# Recognition of a La-related protein 7 domain by a nanobody

The target was the helix-turn-helix La-type RNA-binding domain of the La-related protein 7 homolog from *Euplotes aediculatus*.

Target sequence: SKSPSLTIPKLQKQLEFYFSDANLYNDSFLRKLVLKSGEQRVEIETLLMFKKIRSLLKEHYGENYLILKANNDEYIKFICECVKGSRYIRLTKDKLAIKRKKKFDNRT

Starting nanobody, a 126-residue VHH: EVQLVESGGGVVQPGGSLRLSCAASGFTSDSYTEYWYRQAAGIERELIASILGDGDKDYVKSVKGRFTISRDNSENTMYLQMNSLRAEDTGLYYCAKREIRLFGSRGPSRRRVTYWGQGTLVTVSS

Predicted structure:
């Protein structure tokens, strides 16, 4: 088998941070996305627009990044690999979104 | 109504420059990614440059260093500055916008709508 990508653990940690209590209490934009659906899911396609996520994808894909950006399916598959094994986040059944394993308790 | 209108195409000699414009109207304030594509005869339409709402820009290898994508939000207009033009740059140039609706969404497939202009022709010929 191939050596694991060095980007996979970095992306997992970044995604876990985004969904953490600390981040959701301080980041009103992401908190609104979590709360809007009633399922507390955030679409992976939305997460692909985040600067840190794009930076890590550029690190992984190098010169191929722009071509794949027009076709998000490859990036979505890669993000799905980064969620596997997380203790804090999981994929939805359709594999198009991420949820917390523990429901976010909005204290307002 | 949503509309994208390209302009600025024309005939230019190799080594010359052109500036393409893409005027947008009817779009909401939702998040967008904006693109330039081109299509030469007998070839599939290819992505050549992109710009996100935060100003992040990307280019394919064949145009990097020669083309610059930019956006003027006050005019709702995206530009492509094309320098050092080559014969292989000849083609029909399209702008495109991909809308992501963050609120009121009805599922991922509806979030992937891409809007296209009709294109502007660039001919690089001596």
């Amino acid at each position: 088998s191939k050596s694991p990508s060095l980007t996979i653990p970095k992306l997992q940690k970044q995604l876990e941070f985004y969904f953490s209590d600390a981040n959701l209490y301080n980041d009103s934009f992401l908190r609104k996305l979590v709360l809007k659906s009633g399922e507390q899911r955030v679409e992976i396609e939305t997460l692909l627009m985040f600067k840190k996520i794009r930076s890590l994808l550029k690190e992984h894909y190098g010169e191929n990044y722009l071509i794949l950006k027009a076709n998000n399916d490859e990036y979505i598959k890669f993000i799905c690999e980064c969620v596997k094994g997380s203790r804090y986040i999981r994929l939805t059944k359709d594999k198009l979104a991420i949820k917390r394993k523990k429901k976010f308790d909005n204290r307002t | 109504e949503v509309q994208l209108v390209e302009s600025g195409g024309g005939v230019v000699q190799p080594g010359g420059s052109l500036r393409l414009s893409c005027a947008a109207s009817g779009f909401t304030s939702d998040s967008y990614t904006e693109y330039w594509y081109r299509q030469a005869a007998g070839i599939e339409r290819e992505l050549i440059a992109s710009i996100l709402g935060d100003g992040d820009k990307d280019y394919v290898k064949s145009v990097k260093g020669r083309f610059t994508i930019s956006r003027d939000n006050s005019e709702n207009t995206m530009y492509l500055q094309m320098n050092s033009l080559r014969a292989e740059d000849t083609g029909l140039y399209y702008c495109a916008k991909r809308e992501i609706r963050l609120f009121g969404s009805r599922g991922p497939s509806r979030r992937r709508v891409t809007y296209w202009g009709q294109g502007t022709l660039v001919t690089v010929s001596s």

The largely helical target site combined a basic patch (Arg54, Lys58, Lys69), acidic residues (Glu43, Glu45, Asp73) and nonpolar surfaces (Phe29, Leu33, Met49, Leu66, Ala70). Numbering runs sequentially along each chain.

All structures and binding effects here were computed, not measured. Each variant was made from the incumbent, the best nanobody so far, and compared with it.

## Leu52 to Ile

Leu52 in CDR2 rested against target Arg54 and Lys69. The Ile variant's estimated affinity was probably lower than the incumbent's. No reliable pose emerged, leaving the cause unclear.

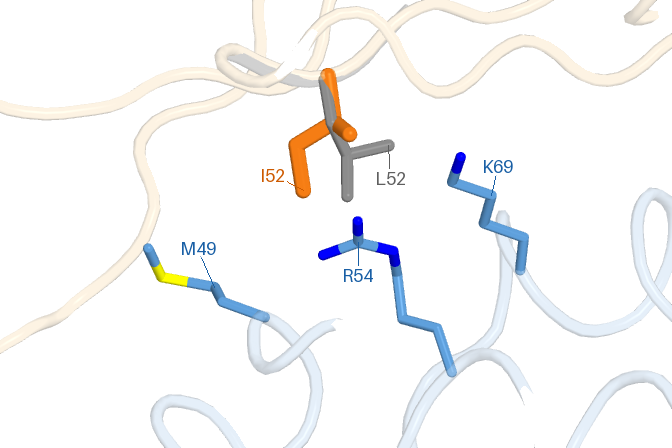
Leu52 to Ile near target Met49, Arg54 and Lys69, with the old side chain gray, the new orange and target residues blue. Here and below, any dashes link polar atoms that lie close in one sampled model; the text counts only contacts that most of the models share.

## Asp56 to Glu, Arg106 to Asp

Asp56 formed salt bridges with target Arg54 and Lys58; Arg106 had no steady partner. With both substitutions, the binder likely ranked alongside the incumbent. Glu56 kept the bridges in a shifted pose. Asp106 hydrogen-bonded to the target backbone at Gly38 and Glu39, a gain perhaps offset by Glu39's like charge.

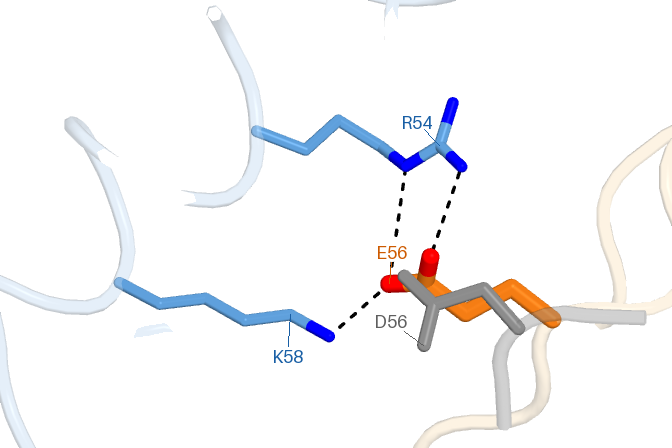
Asp56 to Glu with target Arg54 and Lys58.

## Asp54 to Glu, Asp58 to Glu, Leu102 to Asp

Asp54 paired with target Arg54, and Asp58 with Lys58 and Lys69, while Leu102 lay against target Phe29, Leu33 and Thr46. Together, the substitutions were predicted to disfavor binding strongly. The complex could not be modelled confidently. Charge on a nonpolar patch or misplaced longer acids could have been responsible.

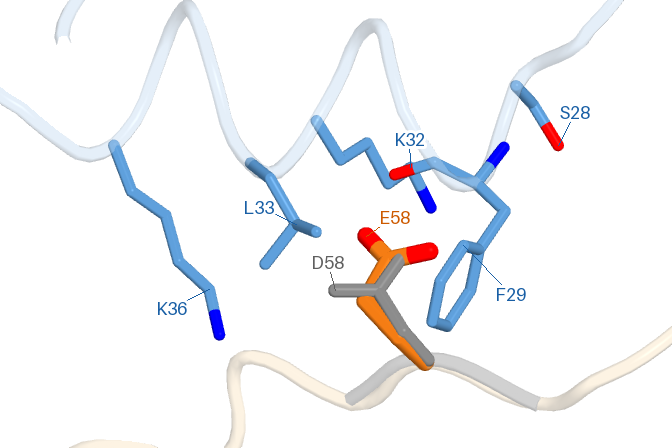
Asp58 to Glu near target Phe29, Lys32 and Lys36, with the old binder overlaid on the new pose.

## Asp54 to Trp, Asp56 to Glu, Asp58 to Gln

These CDR2 aspartates all formed salt bridges with the target's basic patch. The variant's affinity was estimated to be far below the incumbent's. No dependable pose was found, plausibly because the loop had lost much of its complementary charge.

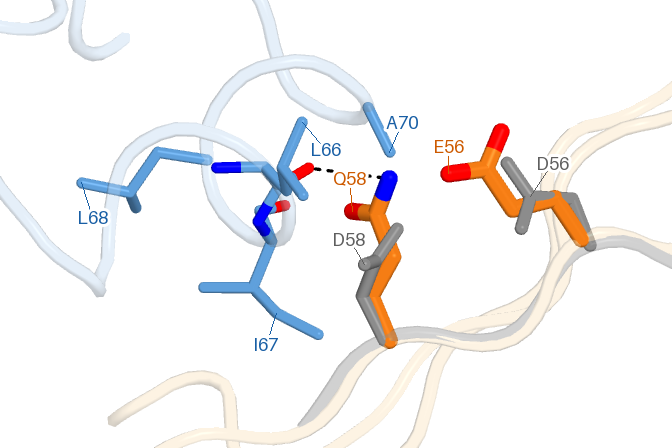
Asp58 to Gln and Asp56 to Glu near target Leu66, Ile67 and Leu68, with the old binder overlaid on the new pose.

## Ser29 to Phe, Thr33 to Val, Lys57 to Thr

Binder Thr33 grazed target Met49 and Lys69; the other two lacked steady contacts. The variant likely ranked level with the incumbent. Val33 met target Met49 and Leu68, but the pose shifted and the bridges to target Lys58 disappeared, suggesting an even trade.

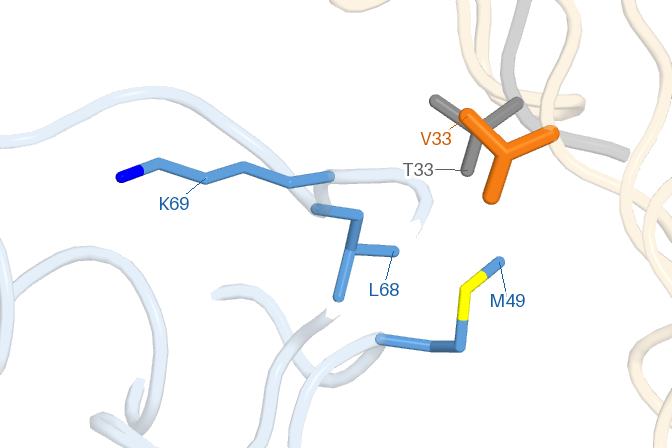
Thr33 to Val with target Met49, Leu68 and Lys69.

## Val113 to Ile

Val113 in CDR3 made no lasting target contact. Ile here had a neutral predicted influence on binding. It too found no partner, which may explain the indifference.

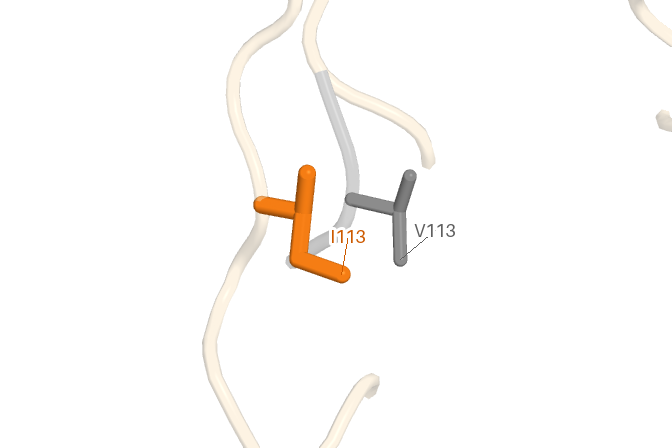
Val113 to Ile, with no target residue near enough to draw.

## Asp58 to Met

Binder Asp58 bridged target Lys58 and Lys69 and leaned on Tyr65 and Leu66. The Met variant's estimated affinity fell far below the incumbent's. It gave no trustworthy pose, suggesting that nonpolar bulk could not replace a carboxylate between the lysines.

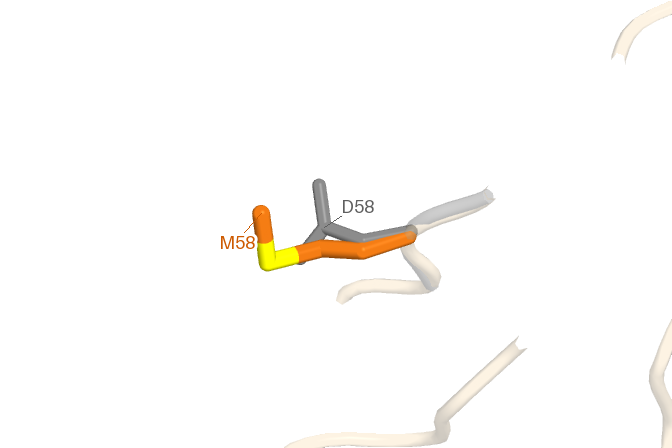
Asp58 to Met, with the old binder overlaid on the new pose and no target residue within drawing range.

## Ser31 to Phe

Ser31 in CDR1 had no steady partner. With Phe, the binder likely ranked above the incumbent, and it took over that role. The ring settled against target Phe29, and burial of aromatic surface presumably outweighed the lost bridge from binder Arg112 to target Asp73.

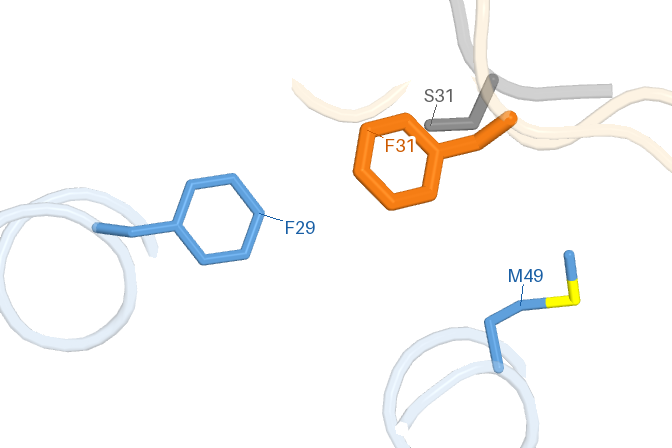
Ser31 to Phe with target Phe29 and Met49.

## Phe31 to Ile, Asp56 to Glu, Lys57 to Thr

Phe31 touched target Phe29, Asp56 bridged target Arg54 and Lys58, and Lys57 was unengaged. The combination was predicted to disfavor binding. Glu56 kept the bridges and Thr57 brushed target Ile67, but the pose moved and Ile31 met target Met49. Losing the aromatic pairing was a plausible cause, though not an isolated one.

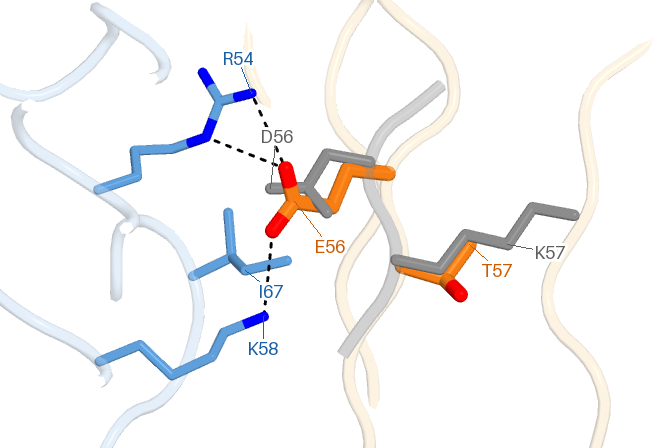
Asp56 to Glu and Lys57 to Thr with target Arg54, Lys58 and Ile67.

## Asp56 to Glu

Asp56, the partner of target Arg54 and Lys58, was next lengthened alone. The variant's estimated affinity was close to the incumbent's. Both bridges survived, implying that charge mattered more here than length.

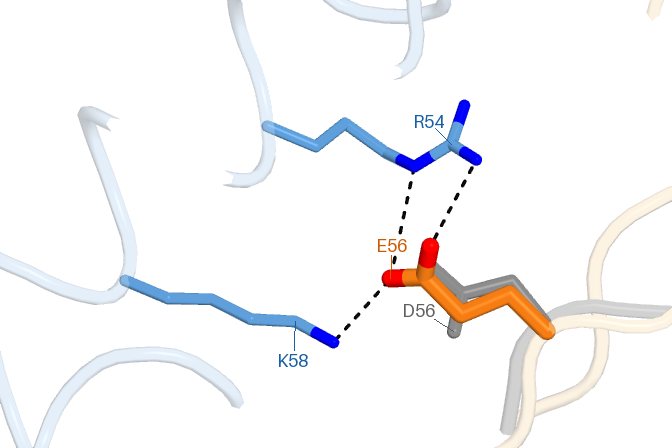
Asp56 to Glu beside target Arg54 and Lys58.

## Thr33 to Trp, Arg98 to Lys, Phe103 to Gln

Thr33 skimmed target Met49 and Lys69, Arg98 paired with target Glu45, and Phe103 covered target Phe29, Lys32 and Leu33. The variant likely ranked alongside the incumbent. In an altered pose, Trp33 reached target Arg54 and Lys69, Lys98 kept the bridge, and Gln103 hydrogen-bonded to the target backbone at Arg41 and Glu43. These gains may have balanced lost packing around Phe29.

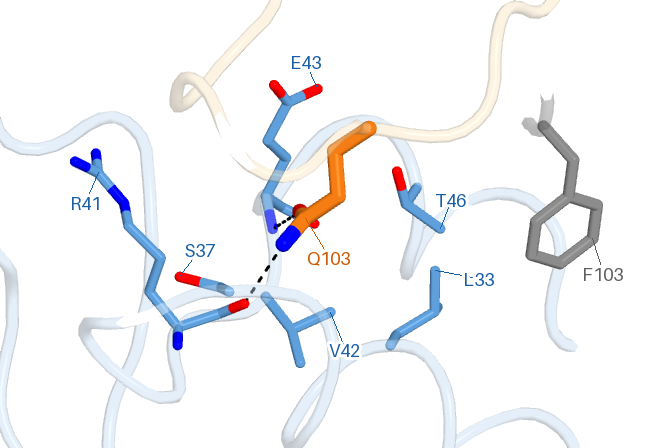
Phe103 to Gln near target Leu33, Arg41 and Glu43, with the old binder overlaid on the new pose.

## Ile100 to Lys

Ile100 in CDR3 sat against target Glu45 and Met49. Lys was predicted to disfavor binding severely. No convincing pose remained; despite the neighboring acid, the position apparently needed a nonpolar side chain.

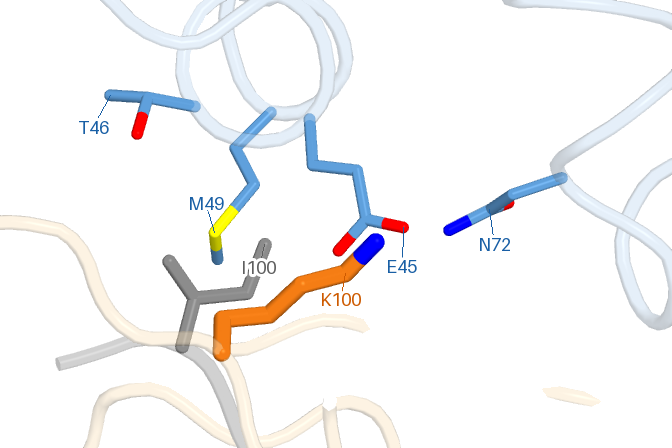
Ile100 to Lys with target Glu45, Thr46 and Met49.

## Thr33 to Val, Asp56 to Glu

Thr33 lightly touched target Met49 and Lys69, while Asp56 held target Arg54 and Lys58. Estimated affinity stayed near the incumbent's. Glu56 preserved the bridges and Val33 packed against target Met49 and Leu68, perhaps compensating for binder Phe31 leaving target Phe29.

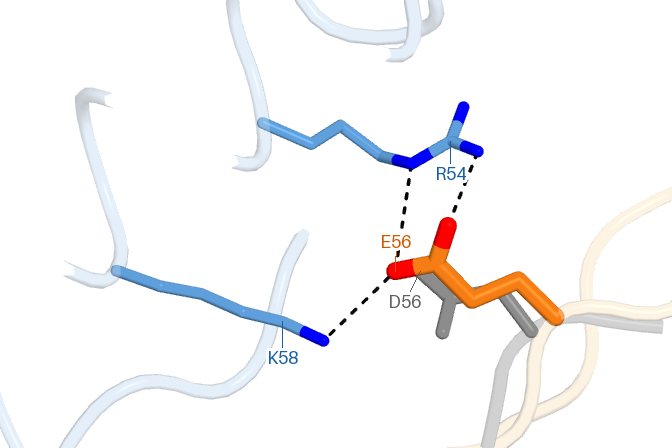
Asp56 to Glu near target Arg54 and Lys58.

## Ser50 to Glu, Leu102 to Val, Arg111 to Tyr

Ser50 hydrogen-bonded to target Lys69, Leu102 contacted target Phe29, Leu33 and Thr46, and Arg111 lay near the like-charged target Lys36. The variant likely ranked even with the incumbent. Glu50 bridged to Lys69 while binder Asp58 lost that link, apparently just an exchange of partners. Val102 and Tyr111 made only glancing contacts.

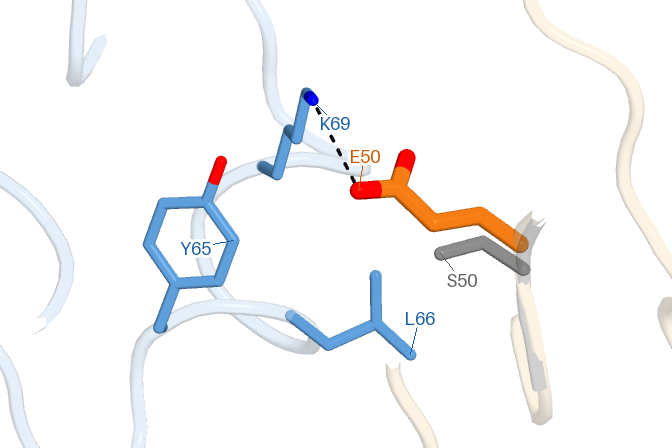
Ser50 to Glu with target Tyr65, Leu66 and Lys69.

## Asp56 to Tyr

Asp56 offered its carboxylate to target Arg54 and Lys58. Tyr in its place was predicted to disfavor binding. The pose became uncertain, probably because a bulky neutral ring, unlike Glu, could not sustain the salt bridges.

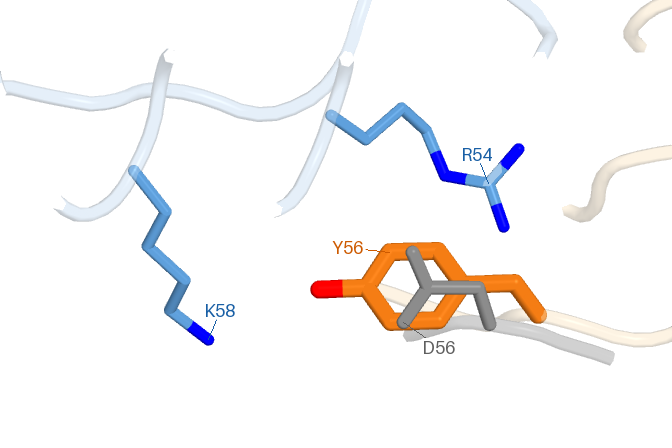
Asp56 to Tyr with target Arg54 and Lys58.

## Ile100 to Val

Ile100 adjoined target Glu45 and Met49. The Val variant's affinity was estimated to be similar to the incumbent's. Val100 rested on target Glu45 and Thr46, suggesting that a smaller side chain sufficed if it stayed nonpolar.

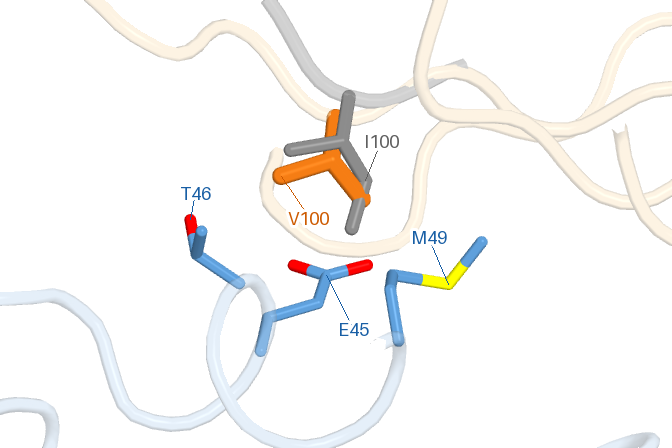
Ile100 to Val with target Glu45, Thr46 and Met49.

## Arg112 to Ser, Thr114 to Ile

In CDR3, Arg112 formed a salt bridge with target Glu45, and Thr114 had no stable contact. With both substitutions, the binder likely ranked far above the incumbent, which it replaced. Ser112 hydrogen-bonded to Glu45 through both backbone and side chain, Ile114 covered target Ala70, and binder Arg111 reached target Leu96. Short-range hydrogen bonds and added packing may have seated the loop better, although neither substitution could be credited alone.

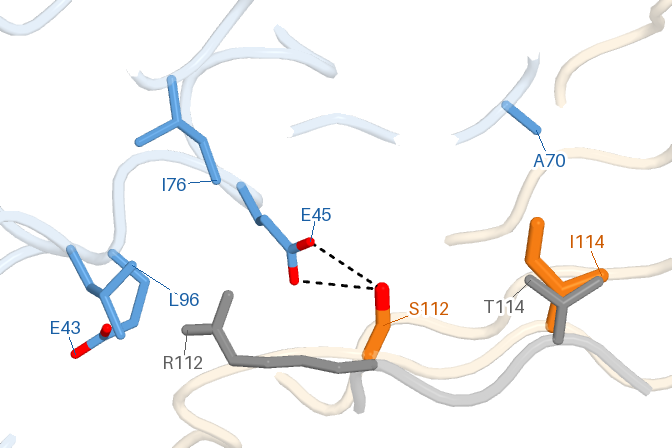
Arg112 to Ser and Thr114 to Ile with target Glu45, Ala70 and Leu96.

## Leu52 to Val, Gly53 to Phe, Pro108 to Ile

Leu52 now touched target Met49 and Arg54, Gly53 had no steady partner, and Pro108 brushed target Ser37 and Glu43. The substitutions were predicted to favor binding and were carried forward. Val52 retained the Arg54 contact, Phe53 took over Met49, and Ile108 stayed unengaged. The ring may have covered the methionine better, but its contribution was not tested separately.

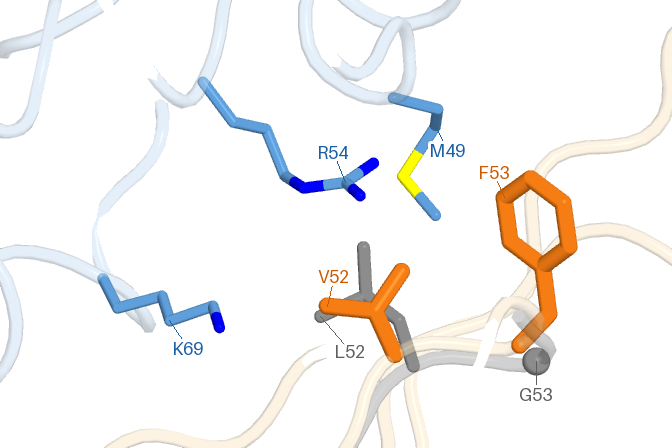
Leu52 to Val and Gly53 to Phe with target Met49, Arg54 and Lys69.

## Asp56 to Glu, Lys57 to Thr, Arg101 to Pro

Of these residues, only Asp56 steadily engaged the target, at Arg54 and Lys58. The variant's estimated affinity was close to that of the incumbent, which stayed. Glu56 kept the bridges, Thr57 grazed target Lys58 and Pro101 had no partner, consistent with little net change.

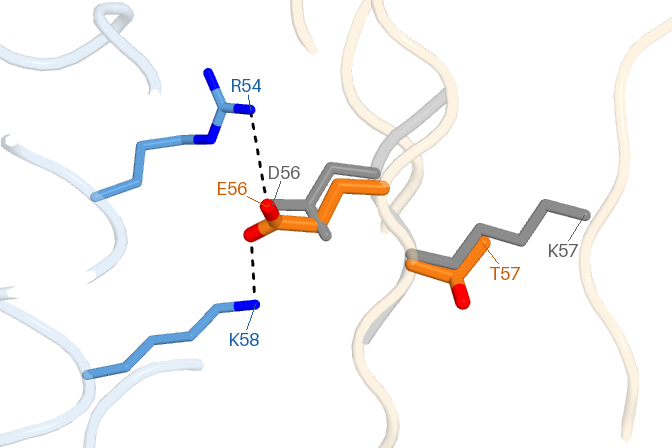
Asp56 to Glu and Lys57 to Thr with target Arg54 and Lys58.

## What the target asked of a binder

The best design carried Ser31 to Phe, Leu52 to Val, Gly53 to Phe, Pro108 to Ile, Arg112 to Ser and Thr114 to Ile. Its interface was modelled confidently, and its predicted binding far surpassed that of the start.

Final sequence: EVQLVESGGGVVQPGGSLRLSCAASGFTSDFYTEYWYRQAAGIERELIASIVFDGDKDYVKSVKGRFTISRDNSENTMYLQMNSLRAEDTGLYYCAKREIRLFGSRGISRRSVIYWGQGTLVTVSS

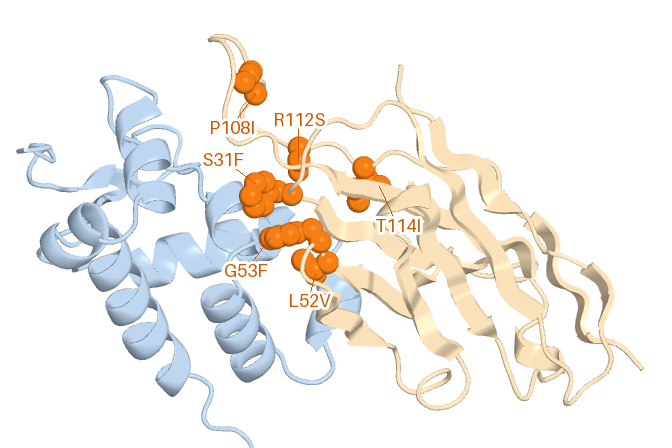
The final complex, with the target pale blue, the binder pale orange and side chains differing from the start as orange spheres.

The predictions favored an acidic CDR2 facing target Arg54, Lys58 and Lys69, with Asp at binder positions 54 and 58 and either Asp or Glu at 56. Across target Phe29, Leu33 and Met49, they favored nonpolar coverage by binder Phe31, Ile or Val at 100, and the retained Leu102, joined by Phe53 in combination with Val52 and Ile108. Target Glu45 was served by Arg at binder position 98, where Lys also kept the bridge, and by Ser112, introduced together with Ile114 over target Ala70.

The changes to avoid were bulky neutral replacements for the acids at binder positions 56 and 58, Lys at 100, and possibly Asp at 102 or Ile at 52. New contacts gained at the cost of established ones often brought no predicted benefit.